Engineer: The target is Orf141b gp, with this sequence: MVGLAEALDEWLKTVASIGNLTPAEQVEITTAGAKVFKKELEEVTREKHYSRKKNPKFGHMADGLAIQSTNADGRKNGVSTVGWKNNYHAQNARRLNDGTKKYRADHFVTNVQNDSTVQKKVLLEKKRNTKNSLEEKEGCD

The starting minibinder is: SALTRLVRILLGMPSADDADPGAVRFRPGPETPAELERAIRETTALLDELARTGEASPRELRIARRARRFYVAEWRAANR

This is the structural model for those sequences.
């Protein structure tokens, strides 16, 4: 808990000190955070929902995660999305996370979203990338 | 906890009620005036809850207040 609060406090100080971020800088920062989350989610997906090579068309769900660094219209607006490359896996993840009549929800995605250790890692990576963007903007090597 | 809720707001991650487990979004923060208004409402509601319950430490309250001030400043910039 102390680690999450410190990470958040440092992030807020960093943001306040830059004033304005461009959409390109914002995308770099959110993508950096999304990569941390994607890695954590891949590990959890492999642990909980990895099976034999059952789907020759779509492959394993754990191997199907991707980051999209655009909004739905393909514009770079600062948003990054961690999701599955194909709808088959995305729908399966929704069913496993939220549950169905057939099986109980396991919340494997939302548990990663709410994990304070994951949140801390995401914030620290965003902070580091914000500092890198500021240094490049100033022209320092 | 209150802090993890605040972190979700700042990361642009929707609440569990609005979550899409098939496509987790990571926003730089609220961008549009409407998104900024929501972030201001959510951080205000969080601060009101913490004041009512007394559950947050002084440090957590300070962080939440700073976050709300940041969103208000961004909202003003977005509306110029």
């Amino acid at each position: 808990m102390v680690g999450l609060a410190e990470a958040l406090d440092e992030w807020l100080k960093t943001v306040a000190s830059i004033g304005n971020l461009t959409p390109a800088e914002q995308v770099e920062i959110t993508t950096a955070g999304a990569k941390v989350f994607k890695k954590e989610l891949e590990e959890v997906t492999r642990e909980k929902h990895y099976s034999r090579k059952k789907n020759p068309k779509f492959g394993h769900m754990a191997d199907g995660l991707a980051i999209q660094s655009t909004n739905a219209d393909g514009r770079k607006n600062g948003v990054s999305t961690v999701g599955w490359k194909n709808n088959y896996h995305a729908q399966n993840a929704r069913r496993l996370n939220d549950g169905t009549k057939k099986y109980r929800a396991d919340h494997f995605v939302t548990n990663v979203q709410n994990d304070s250790t994951v949140q801390k890692k995401v914030l620290l990576e965003k902070k580091r990338n914000t500092k890198n963007s500021l240094e490049e903007k100033e022209g320092c090597d | 906890s209150a802090l993890t809720r605040l972190v979700r707001i700042l990361l642009g991650m929707p609440s569990a009620d609005d979550a899409d487990p098939g496509a987790v979004r990571f926003r730089p923060g609220p961008e549009t005036p409407a998104e900024l208004e929501r972030a201001i409402r959510e951080t205000t509601a969080l601060l009101d809850e913490l004041a009512r319950t007394g559950e947050a430490s002084p440090r957590e309250l300070r962080i939440a207040r700073r976050a709300r001030r940041f969103y208000v400043a961004e909202w003003r910039a977005a509306n110029r």

Analyst: The structures and binding effects here may be plausible, but all are computed rather than measured.

Engineer: Binder Arg27, in a loop, only grazes target Thr30, Val79 and Lys126. What does Arg27Tyr do to affinity?

Analyst: Nothing meaningful; predicted affinity holds steady. The tyrosine rests on target Val79 and makes a backbone hydrogen bond to Lys126, apparently for little net benefit. The starting design remains the running best.

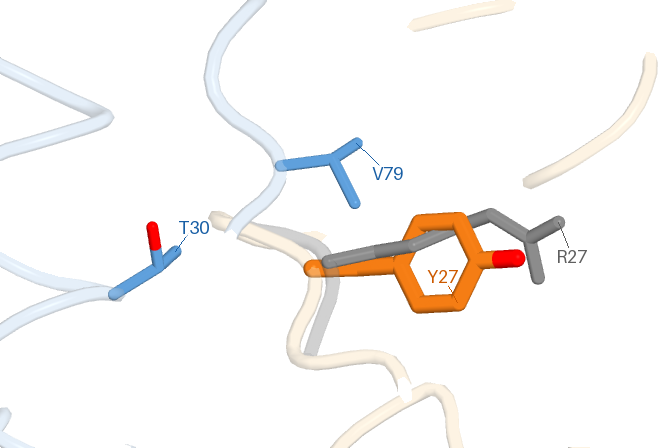
Arg27Tyr near target Thr30 and Val79, with the old side chain gray, the new one orange and target residues blue. Here and below, any dashes link polar atoms that lie close in one sampled model; only those that persist from model to model count as bonds in the text.

Engineer: Leu10, in the binder's first helix, lies against target Leu8 and Leu12. Does Leu10Gln do anything to binding at all?

Analyst: Yes, it weakens predicted binding, and the mutant has no reliable pose. A polar amide probably suits those two leucines poorly, so Leu10 stays.

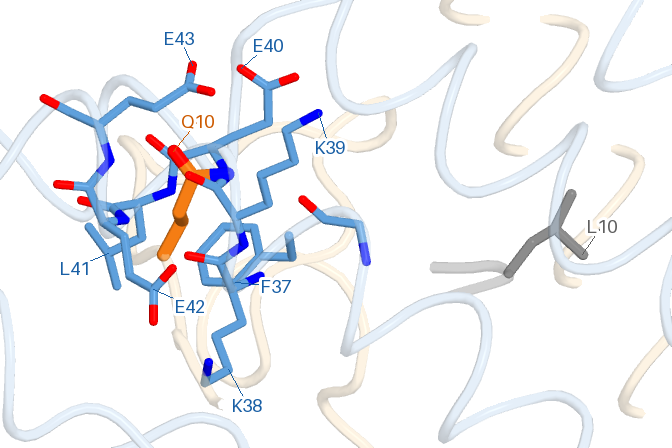
Leu10Gln laid onto the earlier design's pose, with target Val36 through Glu43 drawn.

Engineer: Phe26, on the binder's strand, contacts target Ala34, Phe37, Val82 and Val122, and pairs backbones with Ser80. What happens if we go with Phe26Leu?

Analyst: Predicted binding is roughly unchanged. Leucine keeps the backbone bond and touches target Gly33 and Ala34, while binder Met13 picks up target Phe37, perhaps compensating for the missing ring. The running best keeps Phe26.

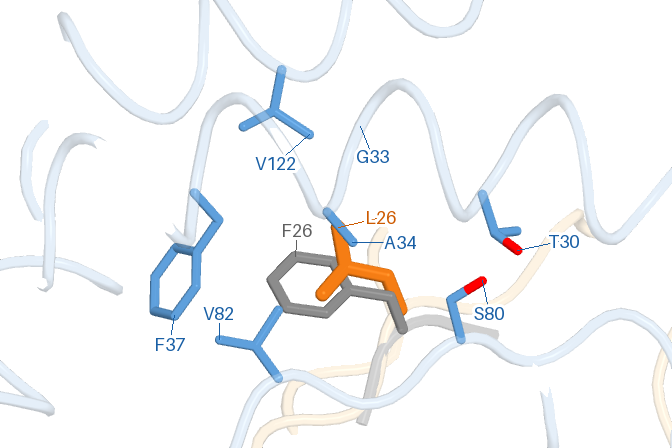
Phe26Leu among target Gly33, Ala34, Phe37 and Ser80.

Engineer: On that strand, binder Ala23 brushes target Thr81, Val82, Gly83 and Arg94. What does Ala23Val with Phe26Pro do to affinity?

Analyst: It lowers predicted affinity, leaving no dependable pose, and neither is kept. Proline lacks both an amide hydrogen and an aromatic ring, so it may disrupt strand pairing and packing, though the valine could contribute.

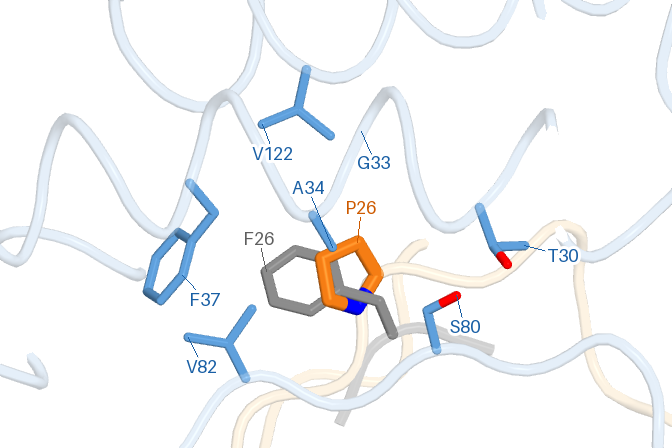
Phe26Pro beside target Phe37, Ser80 and Val82.

Engineer: Glu74, in the binder's third helix, has no consistent target partner. Does Glu74Ile do anything to binding?

Analyst: Yes, it strengthens predicted binding. Isoleucine settles against target Val15 and Ala16, probably covering a nonpolar patch that suits glutamate poorly. Although binder Leu10 loses target Leu12 and binder Ile63 loses target Asp9, this becomes the running best.

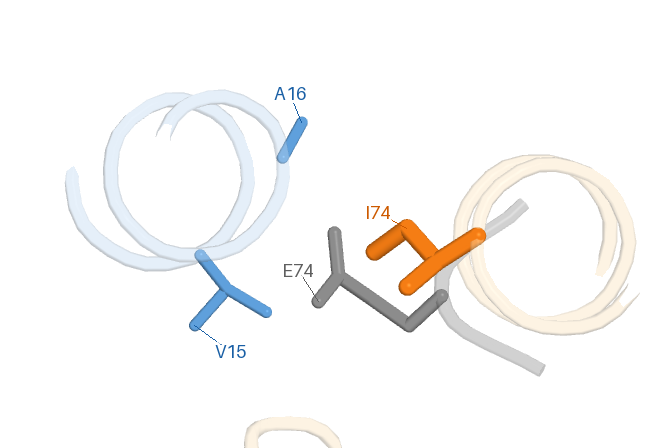
Glu74Ile near target Val15 and Ala16, with the old binder laid onto the new pose.

Engineer: Binder Leu10 now touches target Leu8, and binder Leu11 touches target Val122 and Leu123. What happens with Leu10Ile plus Leu11Ile?

Analyst: Modelled binding gets weaker, so both leucines stay. Ile10 adds target Leu12, while Ile11 loses target Val122. Branching close to the backbone may fit this helix less well, but the two effects can't be separated.

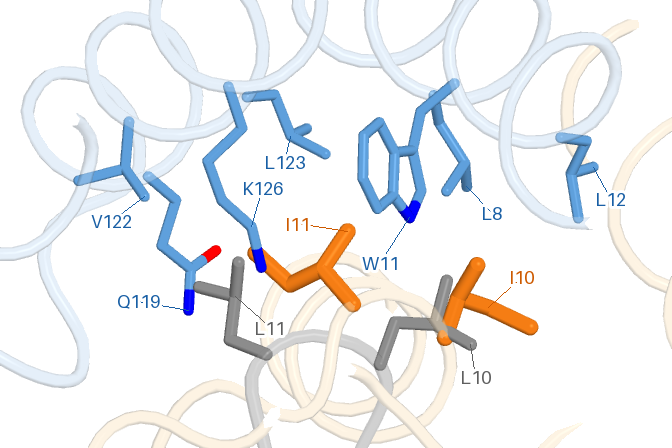
Leu10Ile and Leu11Ile with target Leu8, Leu12, Val122 and Leu123.

Engineer: Binder Asp20, in a loop, forms a salt bridge with target Arg94, and binder Phe26 sits against target Ala34, Phe37 and Val82. What do Asp20Thr and Phe26Met do to affinity?

Analyst: They lower predicted affinity and are dropped. Threonine has no lasting contact, and methionine trades target Val82 for Thr30 and Val122. Losing the charge pair, the ring or both could be responsible.

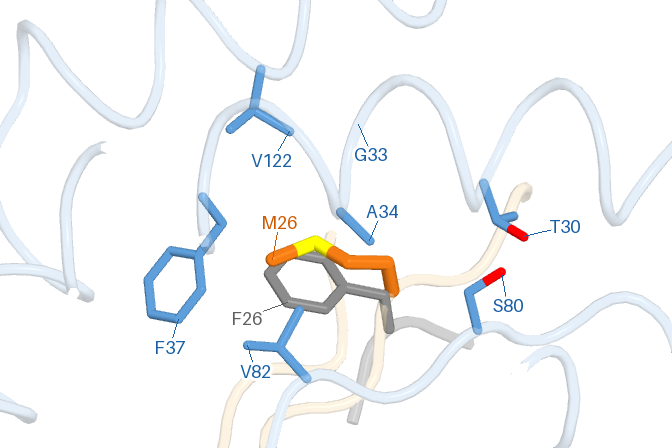
Phe26Met among target Thr30, Ala34, Phe37, Val82 and Val122.

Engineer: In the first helix, binder Val7 nestles among target Leu4, Leu8, Gln119 and Leu123, a turn from binder Leu11. Does Val7Asn with Leu11Val affect binding at all?

Analyst: Yes, it greatly weakens predicted binding, and the mutant can't be placed with confidence. A polar group among leucines and a shortened neighbor plausibly undermine the helix's hydrophobic face. Neither carries forward.

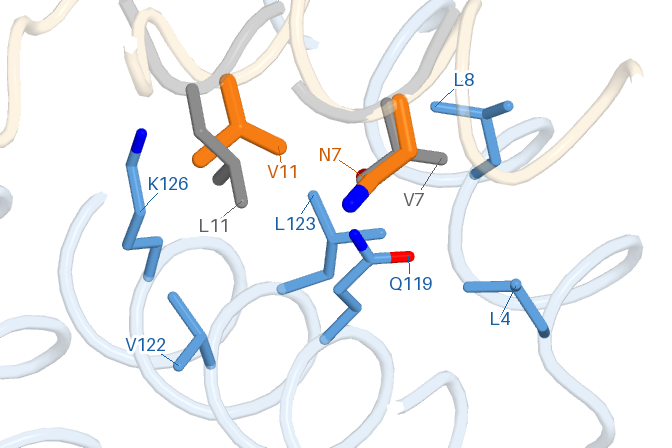
Val7Asn and Leu11Val with target Leu4, Leu8, Val122 and Leu123.

Engineer: In the third helix, binder Phe70 leans on target Leu12, while binder Ala78 has no regular partner. What happens if we go with Phe70Arg and Ala78Arg?

Analyst: Predicted binding improves greatly, and both join the running best. Yet Arg70 only skims target Leu12 and Ala16, and Arg78 only skims target Gln26 and Asn77. Elsewhere, packing is both gained and lost, so the contacts don't explain a gain this large or show which replacement matters.

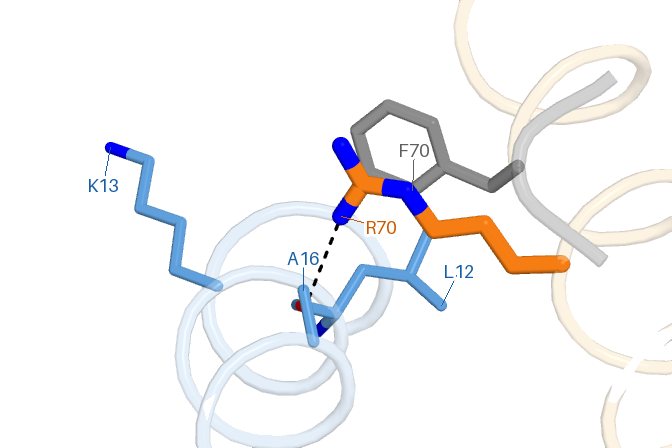
Phe70Arg beside target Leu12, Lys13 and Ala16.

Engineer: Binder Leu3, in the first helix, touches target Leu4, and binder Ala23 lightly meets target Thr81 through Gly83. What do Leu3Glu and Ala23Glu do to affinity?

Analyst: They lower predicted affinity sharply and are discarded. Glu3 contacts target Leu4 and Ala5, hydrogen bonding to the latter's backbone, and Glu23 contacts target Thr81. Partly burying these charges may cost more than the contacts repay.

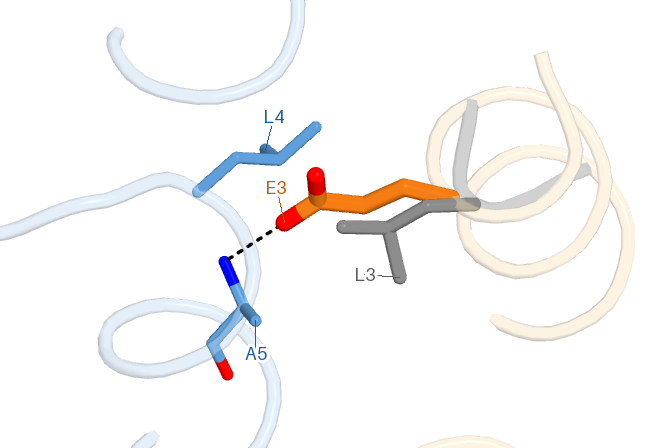
Leu3Glu next to target Leu4 and Ala5.

Engineer: Binder Gly22, in a loop, grazes target Val82 through Trp84, Ala90 and Arg94. Does Gly22Ala, with Arg70Leu near target Leu12, do anything to binding?

Analyst: Yes, it weakens modelled binding a great deal, so neither stays. Ala22 gains a backbone bond with target Trp84 and meets Ala90 and Arg94, while Leu70 rests on target Leu12. Those contacts don't account for the loss; glycine's backbone freedom or arginine's charge may matter more.

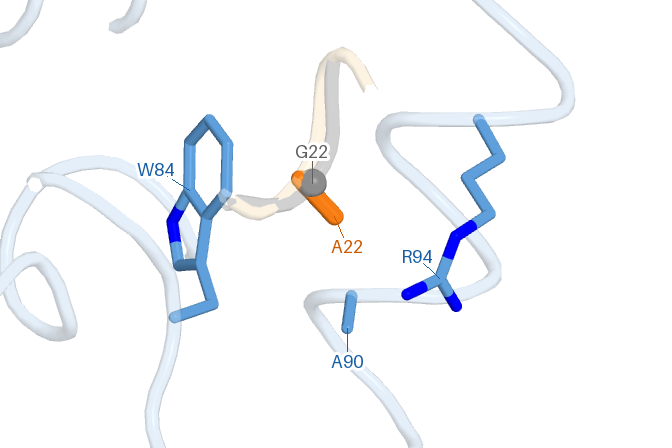
Gly22Ala with target Trp84, Ala90 and Arg94.

Engineer: Binder Met13, in a loop, lies against target Gln113, and binder Phe26 still meets target Ala34, Phe37 and Val82. What happens with Met13Thr and Phe26Ile?

Analyst: Predicted binding gets much weaker, and the running best stands. Threonine hardly reaches Gln113, and isoleucine exchanges target Val82 for Thr30. The shorter, branched side chains may fill these sites poorly, though neither is tested alone.

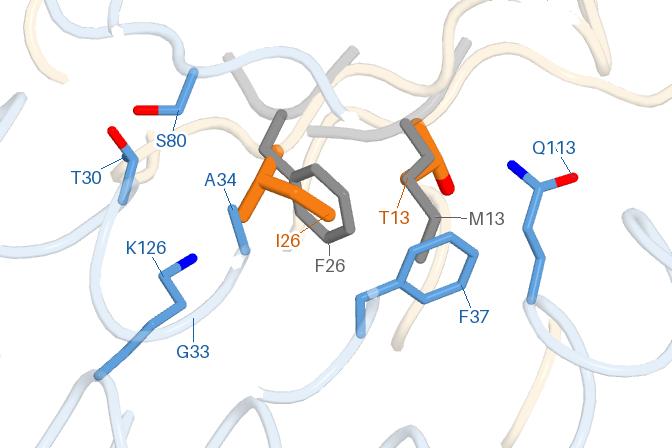
Met13Thr and Phe26Ile with target Thr30, Phe37 and Gln113.

Engineer: Binder Asp20 pairs with target Arg94, and binder Arg59, in the third helix, pairs with target Glu6. What do Asp20Gly and Arg59Asp do to affinity?

Analyst: They lower computed affinity and aren't kept. Neither new residue holds a target contact, so both salt bridges disappear. That is the likely cause, and Asp59 might also be repelled by target Glu6.

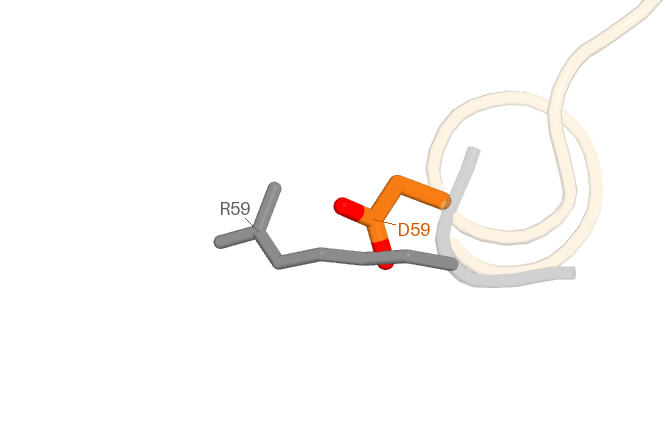
Arg59Asp, with the old binder laid onto the new pose and no target residue near enough to draw.

Engineer: Binder Phe26 contacts target Ala34, Phe37 and Val82 in the running best. Does Phe26Leu do anything to binding in this background?

Analyst: Yes, here it weakens predicted binding, so Phe26 stays. Leucine keeps the backbone bond to target Ser80 but packs only against Phe37. Binder Met13 gains no compensating contact this time, which may be why a previously neutral replacement now has a cost.

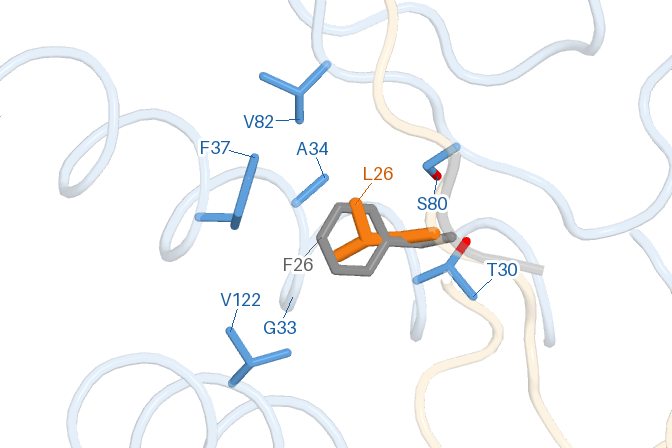
Phe26Leu with target Ala34, Phe37, Ser80 and Val82.

Engineer: Beside that phenylalanine, binder Arg27 now rests on target Val79. What happens if we go with Phe26Met and Arg27Leu?

Analyst: Predicted binding gets far weaker, and both are dropped. Methionine again swaps target Val82 for Thr30 and Val122, while leucine keeps target Val79 and adds a backbone bond to Lys126. The third helix loses contacts with target Ala5, Leu8 and Asp9, but it also does with Phe26Leu alone, so the size of the drop is unexplained.

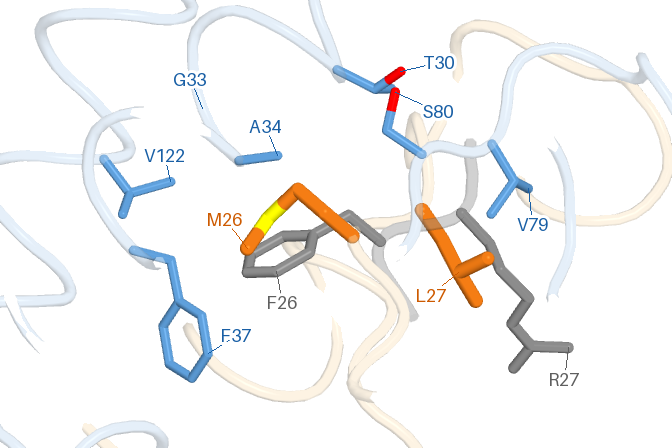
Phe26Met and Arg27Leu near target Thr30, Phe37, Val79 and Val122.

Engineer: Binder Val24, on the strand, touches target Phe37 and Gln113 and pairs backbones with Val82. Binder Ala64, in the third helix, has no stable contact. What do Val24Ile and Ala64Leu do to affinity?

Analyst: They raise predicted affinity, giving a new running best. Ile24 keeps valine's contacts and adds target Val109, while Leu64 reaches target Ala5. Both plausibly bury more nonpolar surface, though either could supply the gain.

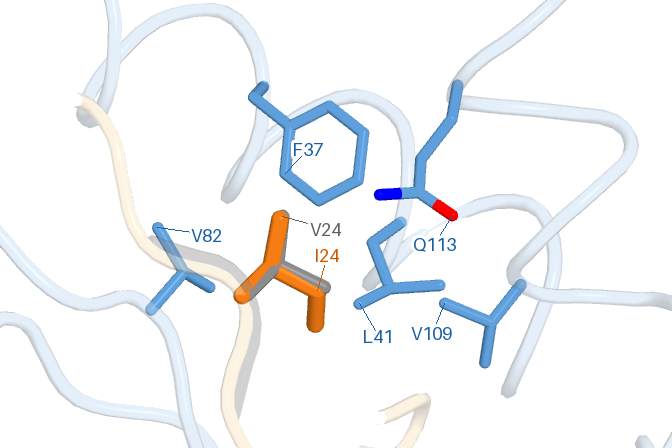
Val24Ile among target Phe37, Leu41, Val82, Val109 and Gln113.

Engineer: With binder Ile24 against target Phe37, Val109 and Gln113, does Ile24Asp do anything to binding?

Analyst: Yes, it severely weakens predicted binding, and no trustworthy pose emerges. A carboxylate would probably have to shed water in this largely hydrophobic pocket with little in return. Ile24 stays.

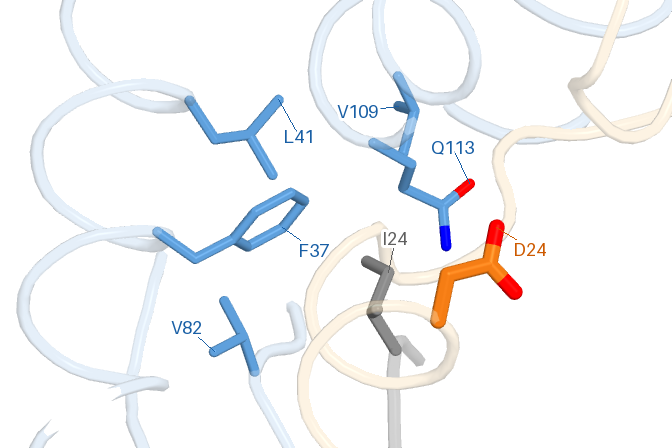
Ile24Asp laid onto the earlier design's pose, with target Phe37, Val82, Val109 and Gln113.

Engineer: Which design is best overall?

Analyst: The one carrying Val24Ile, Ala64Leu, Phe70Arg, Glu74Ile and Ala78Arg. It is predicted to bind far better than the start, with a confidently modelled interface: SALTRLVRILLGMPSADDADPGAIRFRPGPETPAELERAIRETTALLDELARTGEASPRELRILRRARRRYVAIWRARNR

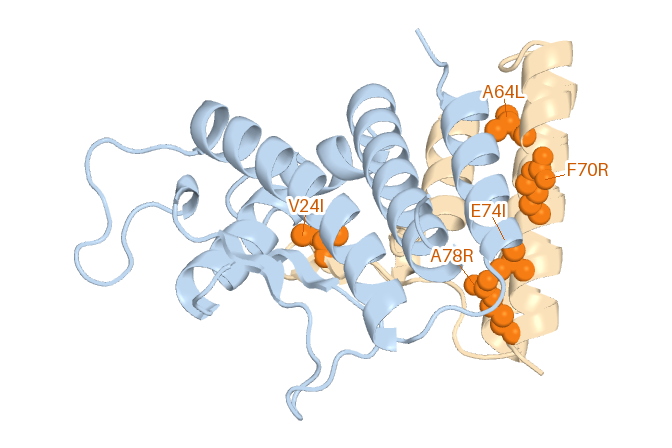
The final complex, with the target pale blue, the binder pale orange and side chains that differ from the start as orange spheres.

Engineer: What does this target want from a binder?

Analyst: The predictions favor a binder strand that pairs with target Ser80 and Val82 and presents hydrophobic side chains toward target Phe37: isoleucine at position 24 and phenylalanine at 26. They also favor nonpolar helix faces. Binder Leu3, Val7, Leu10 and Leu11 cover target Leu4, Leu8 and Leu123, while binder Leu64 and Ile74 reach target Ala5, Val15 and Ala16.

Around that core, they favor complementary charges: binder Asp20 with target Arg94, binder Arg59 with target Glu6, and binder Arg66 with target Asp9. In the final model, binder Arg70 also pairs with Asp9, and binder Arg78 hydrogen bonds to the backbone of target Gly19.

The clearest things to avoid are a polar residue at binder position 10 and a negative charge at 24, while leucine at 26 is neutral at best. Paired replacements argue, less directly, against proline in the strand, glutamates at 3 and 23, asparagine at 7, branching near the backbone at 11 and 13, changing Gly22 and Arg70 together, and breaking the salt bridges.